# Editing a nanobody against UPF0102 protein DBY08_01315

The target is UPF0102 protein DBY08_01315, from Eubacteriales.

Target sequence: MADKKNLGNAGEKLAEEVLKAKGYFIIKRNYSCPYGEVDIIAVKNKVISFVEVKTRTSSHYGSPAEAVDLKKQRHIKNTAKYFLSRYKREYEAVEFHIIEILANHITGLEL

Starting nanobody, numbered sequentially: EVQLVESGGGVVQPGGSLRLSCVASRIPFSISVMAWYRQTPGNQRDWLATIDILDNTKYADSVKGRFTVSRDNAKNTVYLQMNSLRPEDTALYYCRDDLYGYWGQGTLVTVSS

Predicted complex (target, then binder):
Amino acid sequence: MADKKNLGNAGEKLAEEVLKAKGYFIIKRNYSCPYGEVDIIAVKNKVISFVEVKTRTSSHYGSPAEAVDLKKQRHIKNTAKYFLSRYKREYEAVEFHIIEILANHITGLEL
Amino acid sequence: EVQLVESGGGVVQPGGSLRLSCVASRIPFSISVMAWYRQTPGNQRDWLATIDILDNTKYADSVKGRFTVSRDNAKNTVYLQMNSLRPEDTALYYCRDDLYGYWGQGTLVTVSS
């Protein structure tokens, strides 16, 4: 549905702005390679972060992220390795991040 | 359901060595940055060492050169090799997963004559 796609796109833009506000430089958005995909690649203080963005609208929450199975873990690491093989600047560490955007639309409130 | 379980603590003489292990379950271990901390009574947990998803390591100055962090992704295990132990290293040692922020229960290390 168009609503879910639009909400996902808005969540990724918000996550990008949050990262910029925290002092990150955005290297790539919606990066794709033969081994997988990642939503954002960013850098701060020579630490390269591979970031997945999850947008949720439920008022219920469980674990911050669903289980990342071994296949997905492998794809994330291989995507990172592929990107870094082409990355020509110095870096000291590599991290994986999940940014979860929870958006609750509360209606009917009377003040 | 998520568990981080430390082991390998014990009593050791000054100058001795210990190897701590932390076995993780139900986290995506190979893409988690893993860290070691320690805590003495009445104090905050002090960061000691970190190992990232590509095995780059970083150490607190107080342990640099004496402690080594490593990992075995096939066993979902992170290790802390502690050498040249001193009485001030006496503490409860914790592992931590930086991706989700889970903590283990800790393993006690006592360095005494």

All structures and outcomes here are computed predictions, and none has been confirmed by experiment.

## Step 1: I53E

The binder's I53, in CDR2, rested against the target's V94. Swapping it for glutamate rendered the binder far less potent in the prediction, so the starting sequence remained the working design. No reliable pose emerged. A charge probably sits badly beside that valine, and the target's nearby E95 may have repelled it.

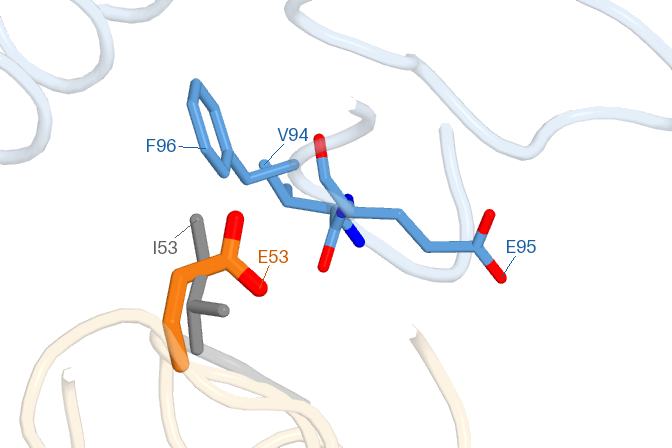
I53E overlaid on the earlier pose near target V94, E95 and F96, with the old side chain gray, the new one orange and target residues blue. Dashes in these pictures mark polar contacts in a single prediction; some don't hold up in repeat predictions, and the text doesn't count them.

## Step 2: D52G

D52, also in CDR2, touched the target's A93 and V94 and hydrogen-bonded to the V94 backbone. Relative to the working design, glycine was predicted to strongly disfavor complex formation and was dropped. The binder's placement became uncertain, plausibly because glycine has no side chain to make that bond.

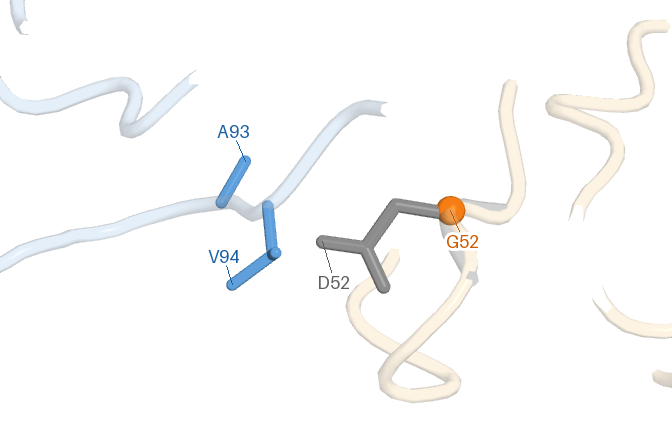
D52G overlaid on the earlier pose, beside target A93 and V94.

## Step 3: D98Y

The binder's D98, in CDR3, had no lasting contact with the target. Tyrosine here gave an improved predicted affinity and joined the working design. Y98 made no lasting contact either, and the binder's Y100 lost touch with target I98, so the contacts don't explain the gain.

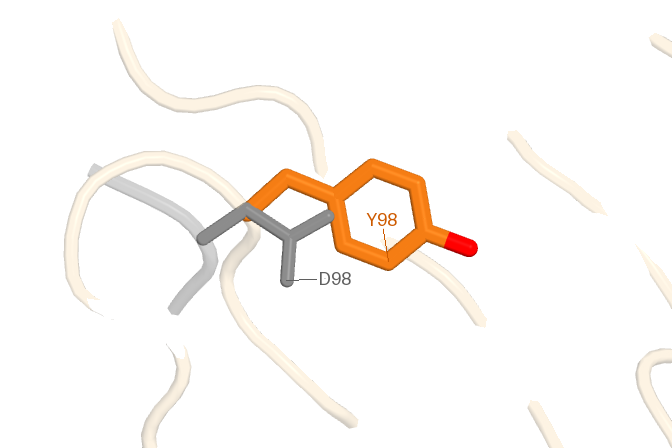
D98Y, with no target residue close enough to draw.

## Step 4: S30N

S30, in CDR1, hydrogen-bonded to the target's Q73. Asparagine left the modelled binder about as potent as before, so serine stayed. N30 lay against Q73 and bonded to it through both side chain and backbone, but the extra contact brought no evident benefit.

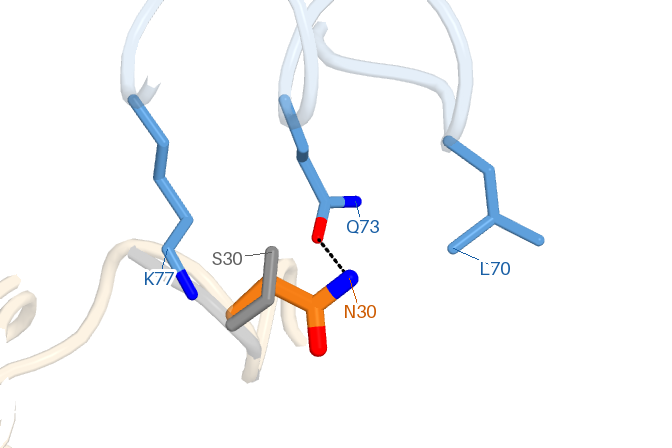
S30N with target L70, Q73 and K77.

## Step 5: I31V

The binder's I31 nestled among target V68, Q73, I76, K77 and F96. In the model, valine seemed to favor complex formation, and it was carried forward. V31 gave up V68 but held the rest, while the binder's S30 gained a backbone hydrogen bond to Q73. The smaller hydrophobic side chain may have let CDR1 settle closer.

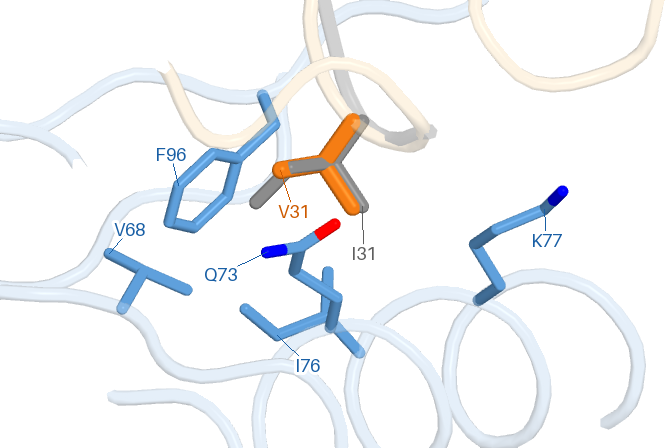
I31V among target V68, Q73, I76, K77 and F96.

## Step 6: P28N, S30D, V31I and I53A

P28 lay against target P64, V68 and Q73, S30 bonded to Q73, V31 occupied the patch around I76 and F96, and I53 touched V94. Together, these swaps severely compromised predicted affinity and were discarded. There was no trustworthy pose and no way to single out a cause, though undoing I31V probably contributed.

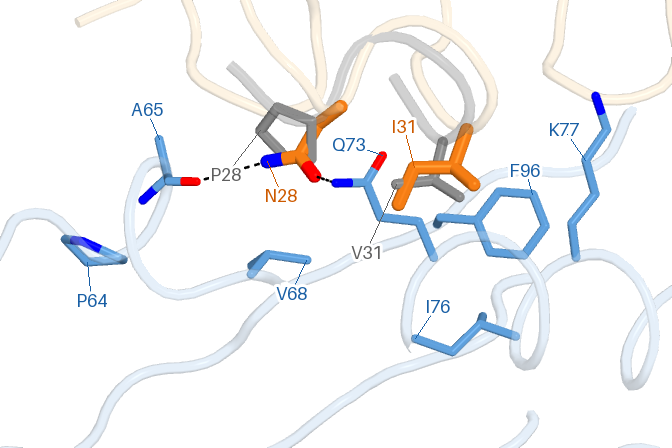
V31I and P28N with target P64, V68, Q73, I76 and F96.

## Step 7: K58R

K58, in CDR2, made no persistent target contact. Arginine rendered the binder neither more nor less potent in the prediction and was not adopted. R58 only grazed the target's V47 and E92, apparently too lightly to matter.

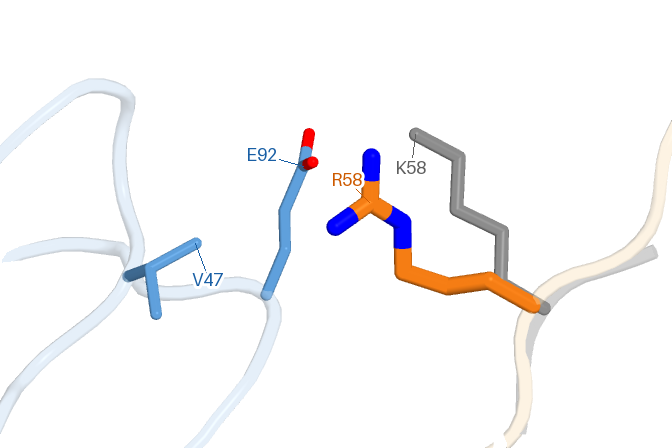
K58R near target V47 and E92.

## Step 8: L99I

The binder's L99, in CDR3, lay across target F96, H97 and I98. Against the working design, isoleucine was predicted to disfavor the complex, so leucine stayed. I99 missed H97, and the binder's P28 lost target P64. Isoleucine branches closer to the backbone, which may fit this strand less well despite similar hydrophobicity.

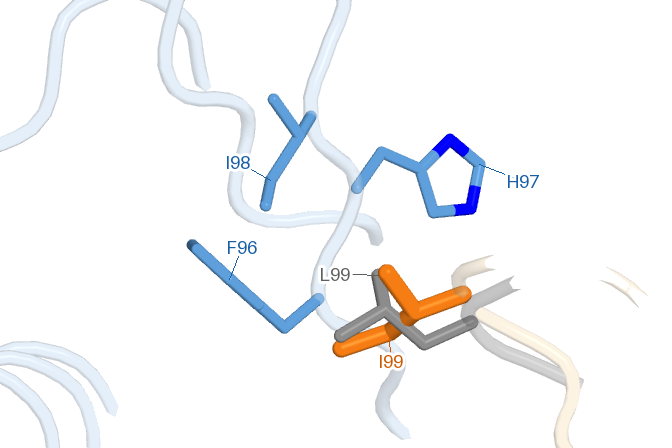
L99I against target F96, H97 and I98.

## Step 9: D52E

The binder's D52 still touched target V94 and bonded to its backbone. Introducing glutamate sharply reduced the expected affinity, and the swap was rejected. The model could not place the binder with confidence. With the charge preserved, the likely problem was length: an extra methylene could push the carboxylate past its bonding partner.

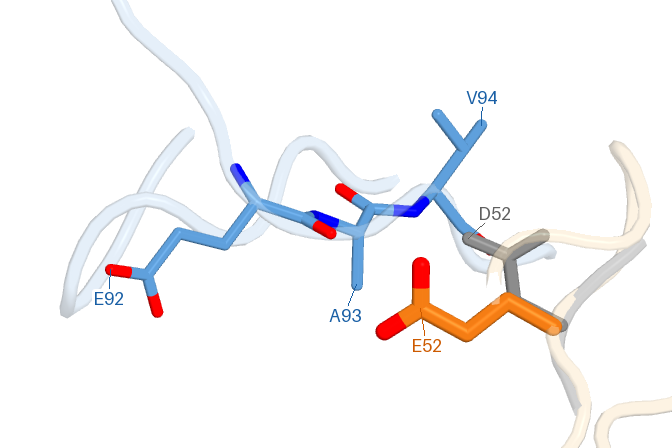
D52E overlaid on the earlier pose, beside target E92, A93 and V94.

## Step 10: F29Y, S30V, D52Y and Y102W

F29 brushed target Q73 and Y102 brushed P64, while S30 and D52 bonded to Q73 and V94, respectively. This combination made the binder much less potent in the prediction and was set aside. No dependable pose was found. Losing D52 is a reasonable suspect given steps 2 and 9, but the other swaps may share the blame.

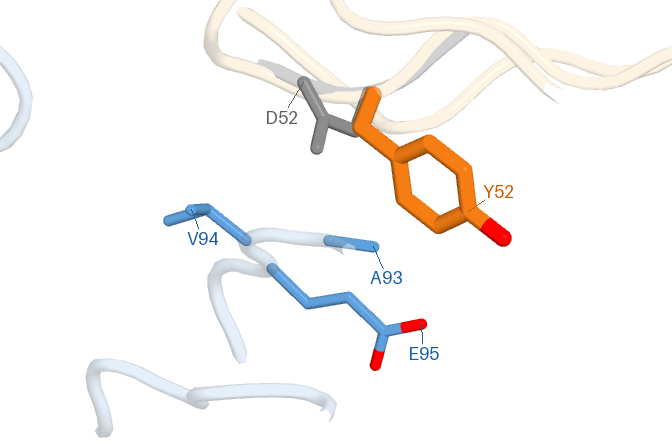
D52Y overlaid on the earlier pose, near target A93, V94 and E95.

## Step 11: S30K

The binder's S30 held target Q73 through backbone and side-chain hydrogen bonds. Lysine seemed to heavily disfavor the modelled complex and was not kept. The pose became unreliable. Since asparagine was tolerated, lysine's length or its positive charge near the target's K77 may have been responsible.

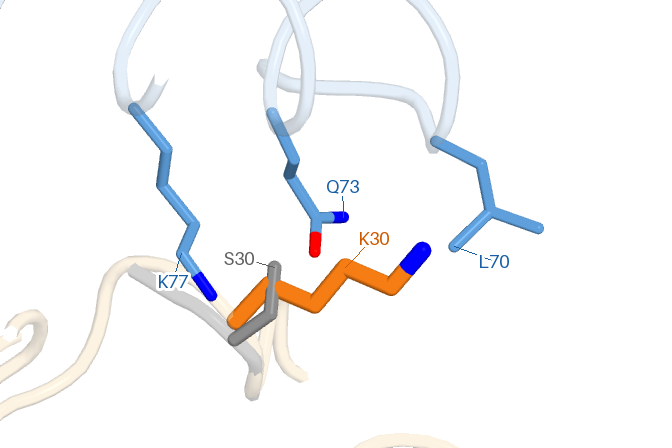
S30K overlaid on the earlier pose, near target L70, Q73 and K77.

## Step 12: F29N, L54N, L99G and Y102E

L54 leaned on target K81 and V94, L99 covered F96 through I98, and F29 and Y102 skimmed Q73 and P64. With all four swapped, computed affinity fell steeply, and the working design stood. No convincing complex formed in the model. Removing so much hydrophobic surface probably hurt, though the individual effects cannot be separated.

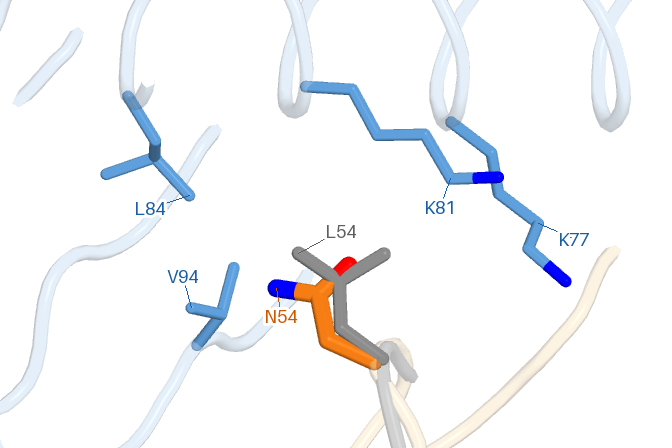
L54N overlaid on the earlier pose, near target K77, K81, L84 and V94.

## Step 13: S30G, N56K, T57P and K58R

S30 bonded to target Q73. In CDR2, N56 lightly touched target E92, A93 and V94, while T57 and K58 had no regular partners. These swaps rendered the binder more potent in the prediction, and all four entered the working design.

G30 kept the backbone bond to Q73, and P57 made no stable contact. K56 and R58 both met target E92, with R58 forming a salt bridge. The binder's I53 gained a backbone-to-backbone hydrogen bond with V94 and contact with E95, and L54 reached K77. Charge pairing and a proline-stiffened CDR2 may have helped, but no single swap can take the credit, and K58R alone had been neutral.

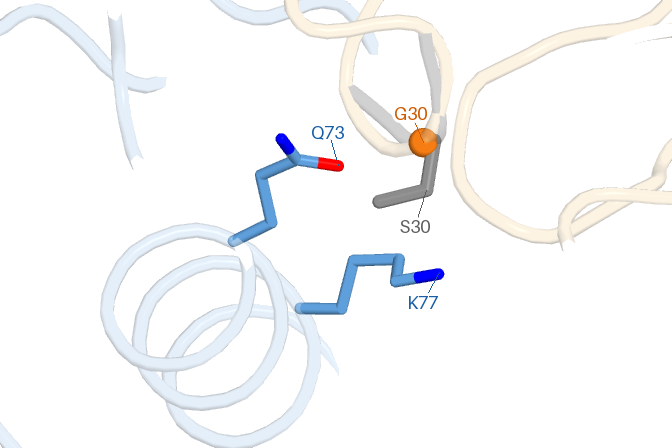
S30G beside target Q73 and K77.

## Step 14: V31N

The binder's V31 now sat against target Q73, I76 and F96. Relative to the working design, asparagine was predicted to strongly disfavor binding, so valine remained. The model settled on no clear pose. Asparagine is close to valine in size, which suggests that its polar amide suited this largely hydrophobic patch poorly.

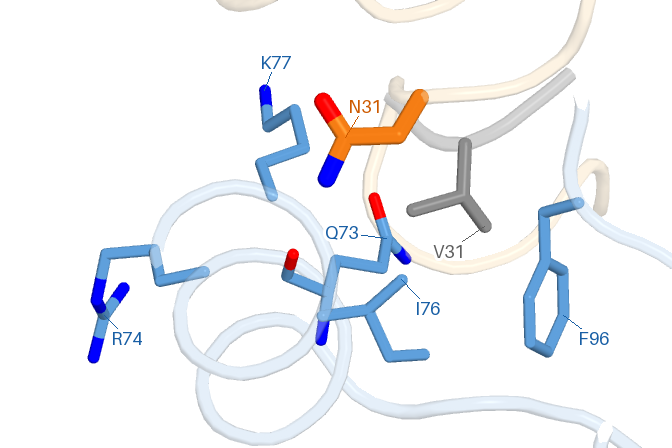
V31N overlaid on the earlier pose, near target Q73, I76 and F96.

## Step 15: Y100L

Y100, in CDR3, rested on the target's A65. Leucine here compromised predicted affinity and was passed over. L100 still touched A65, so the contacts leave the loss unexplained.

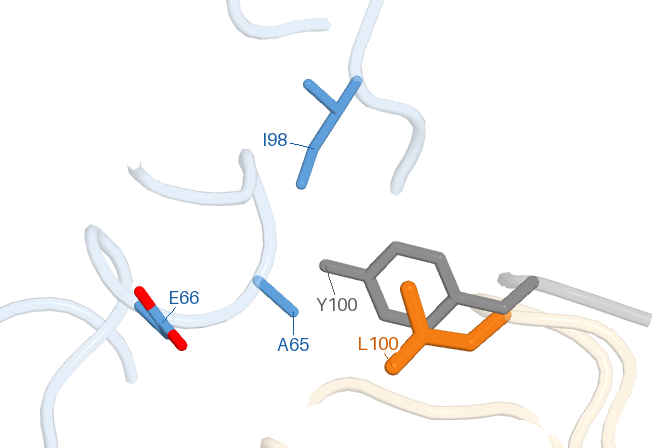
Y100L near target A65, E66 and I98.

## Step 16: P28L, F29R, L54V and L99R

P28 touched target V68 and Q73, F29 grazed Q73, L54 met K77, K81 and V94, and L99 covered F96 and H97. The swaps left the modelled binder far less potent, and none was retained. Its position on the target was unresolved. Putting arginine against F96 may have been costly, but that swap was never tried alone.

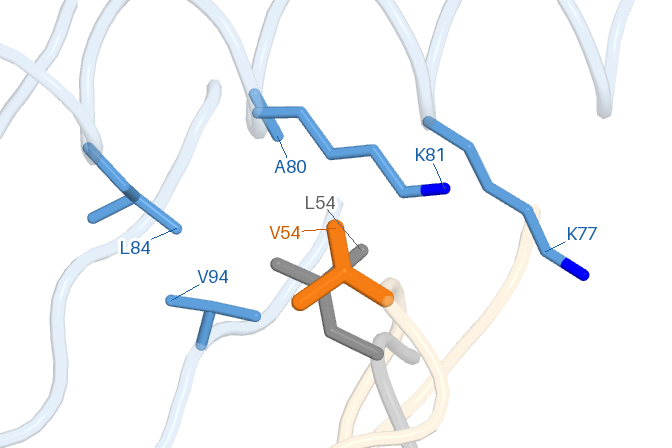
L54V near target K77, K81, L84 and V94.

## Step 17: G30A, V31S, D52Y and Y100F

G30 bonded to target Q73, V31 sat by I76 and F96, D52 bonded to V94, and Y100 touched A65. In the prediction, this set seemed to greatly disfavor complex formation and was abandoned. No credible pose resulted. A polar residue at 31 and the loss of D52 both echoed earlier setbacks, though neither was isolated here.

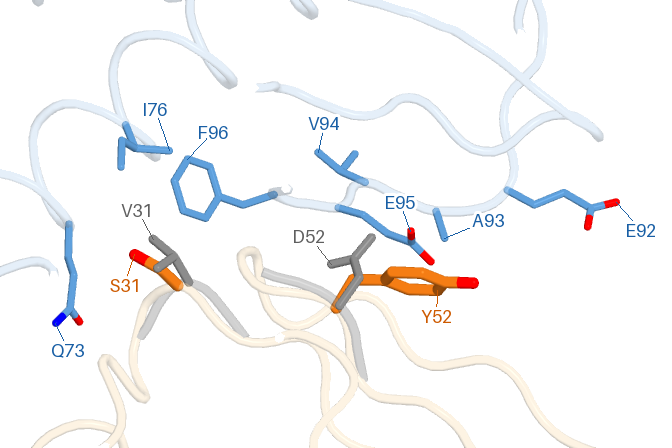
V31S and D52Y overlaid on the earlier pose, near target Q73, I76, V94 and F96.

## Step 18: P28A, V31N, D52N and L54K

P28 and V31 flanked target Q73, D52 bonded to V94, and L54 lay against K77, K81 and V94. Introduced together, the swaps gave a much weaker expected affinity and were dropped. The pose was again doubtful. V31N had been enough for that by itself, so this step says little about the others.

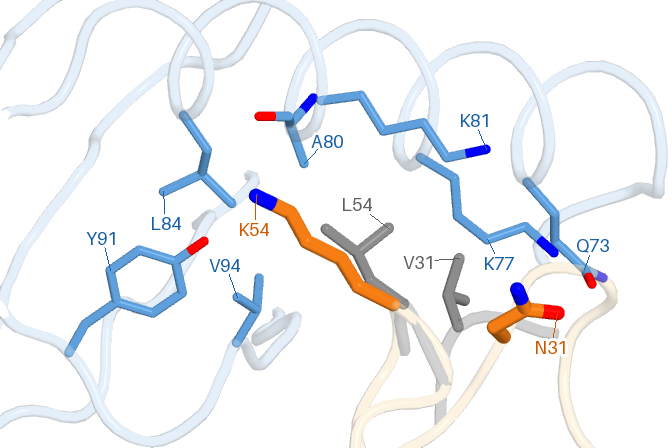
V31N and L54K overlaid on the earlier pose, near target Q73, K77, K81 and V94.

## Step 19: V31Y

The binder's V31 fitted against target Q73, I76 and F96. Tyrosine rendered the binder far less potent in the prediction, and valine was kept. No firm pose was obtained, probably because the ring was too bulky for a site where even isoleucine trailed valine.

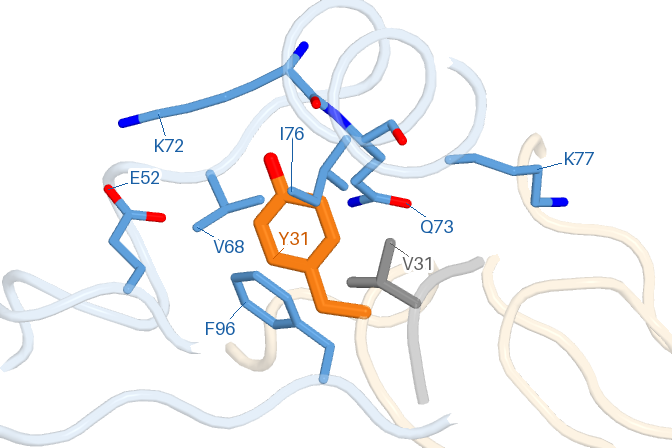
V31Y among target V68, Q73, I76, K77 and F96.

## The final design

The best design came from step 13 and carried S30G, I31V, N56K, T57P, K58R and D98Y. It had a confidently modelled interface and was predicted to bind far better than the starting nanobody.

Final sequence: EVQLVESGGGVVQPGGSLRLSCVASRIPFGVSVMAWYRQTPGNQRDWLATIDILDKPRYADSVKGRFTVSRDNAKNTVYLQMNSLRPEDTALYYCRDYLYGYWGQGTLVTVSS

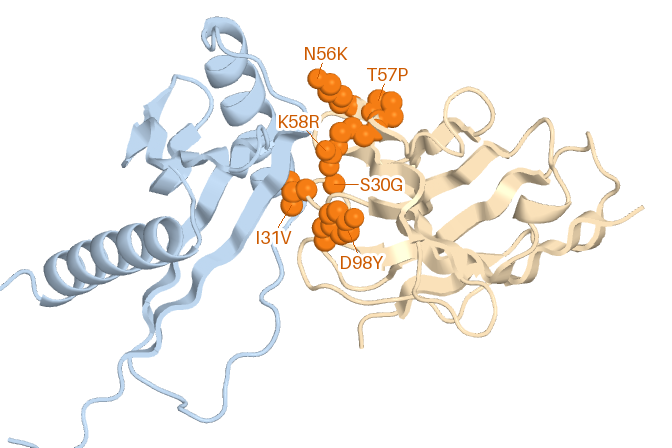
The whole final complex, with the target pale blue, the binder pale orange and side chains that differ from the start as orange spheres.

## What this target wants

In CDR1, the predictions favor a small hydrophobic residue at 31, ideally valine, against target I76 and F96. Position 30 supplies a backbone hydrogen bond to target Q73 and accommodates serine, asparagine or, in the final context, glycine. P28 sits alongside, on target V68 and Q73.

In CDR2, they favor aspartate at 52, bonded to the target's V94 backbone, with hydrophobic I53 and L54 packed around that valine. Positive residues at 56 and 58 complement target E92, although their benefit appeared only together with G30 and P57.

In CDR3, they favor leucine at 99 on target F96 and H97, tyrosine at 100 on target A65, and tyrosine at 98 despite its lack of lasting contact.

The predictions argue most strongly against lysine at binder position 30, polar or bulky residues at 31, removing or lengthening the side chain at 52, and a negative charge at 53.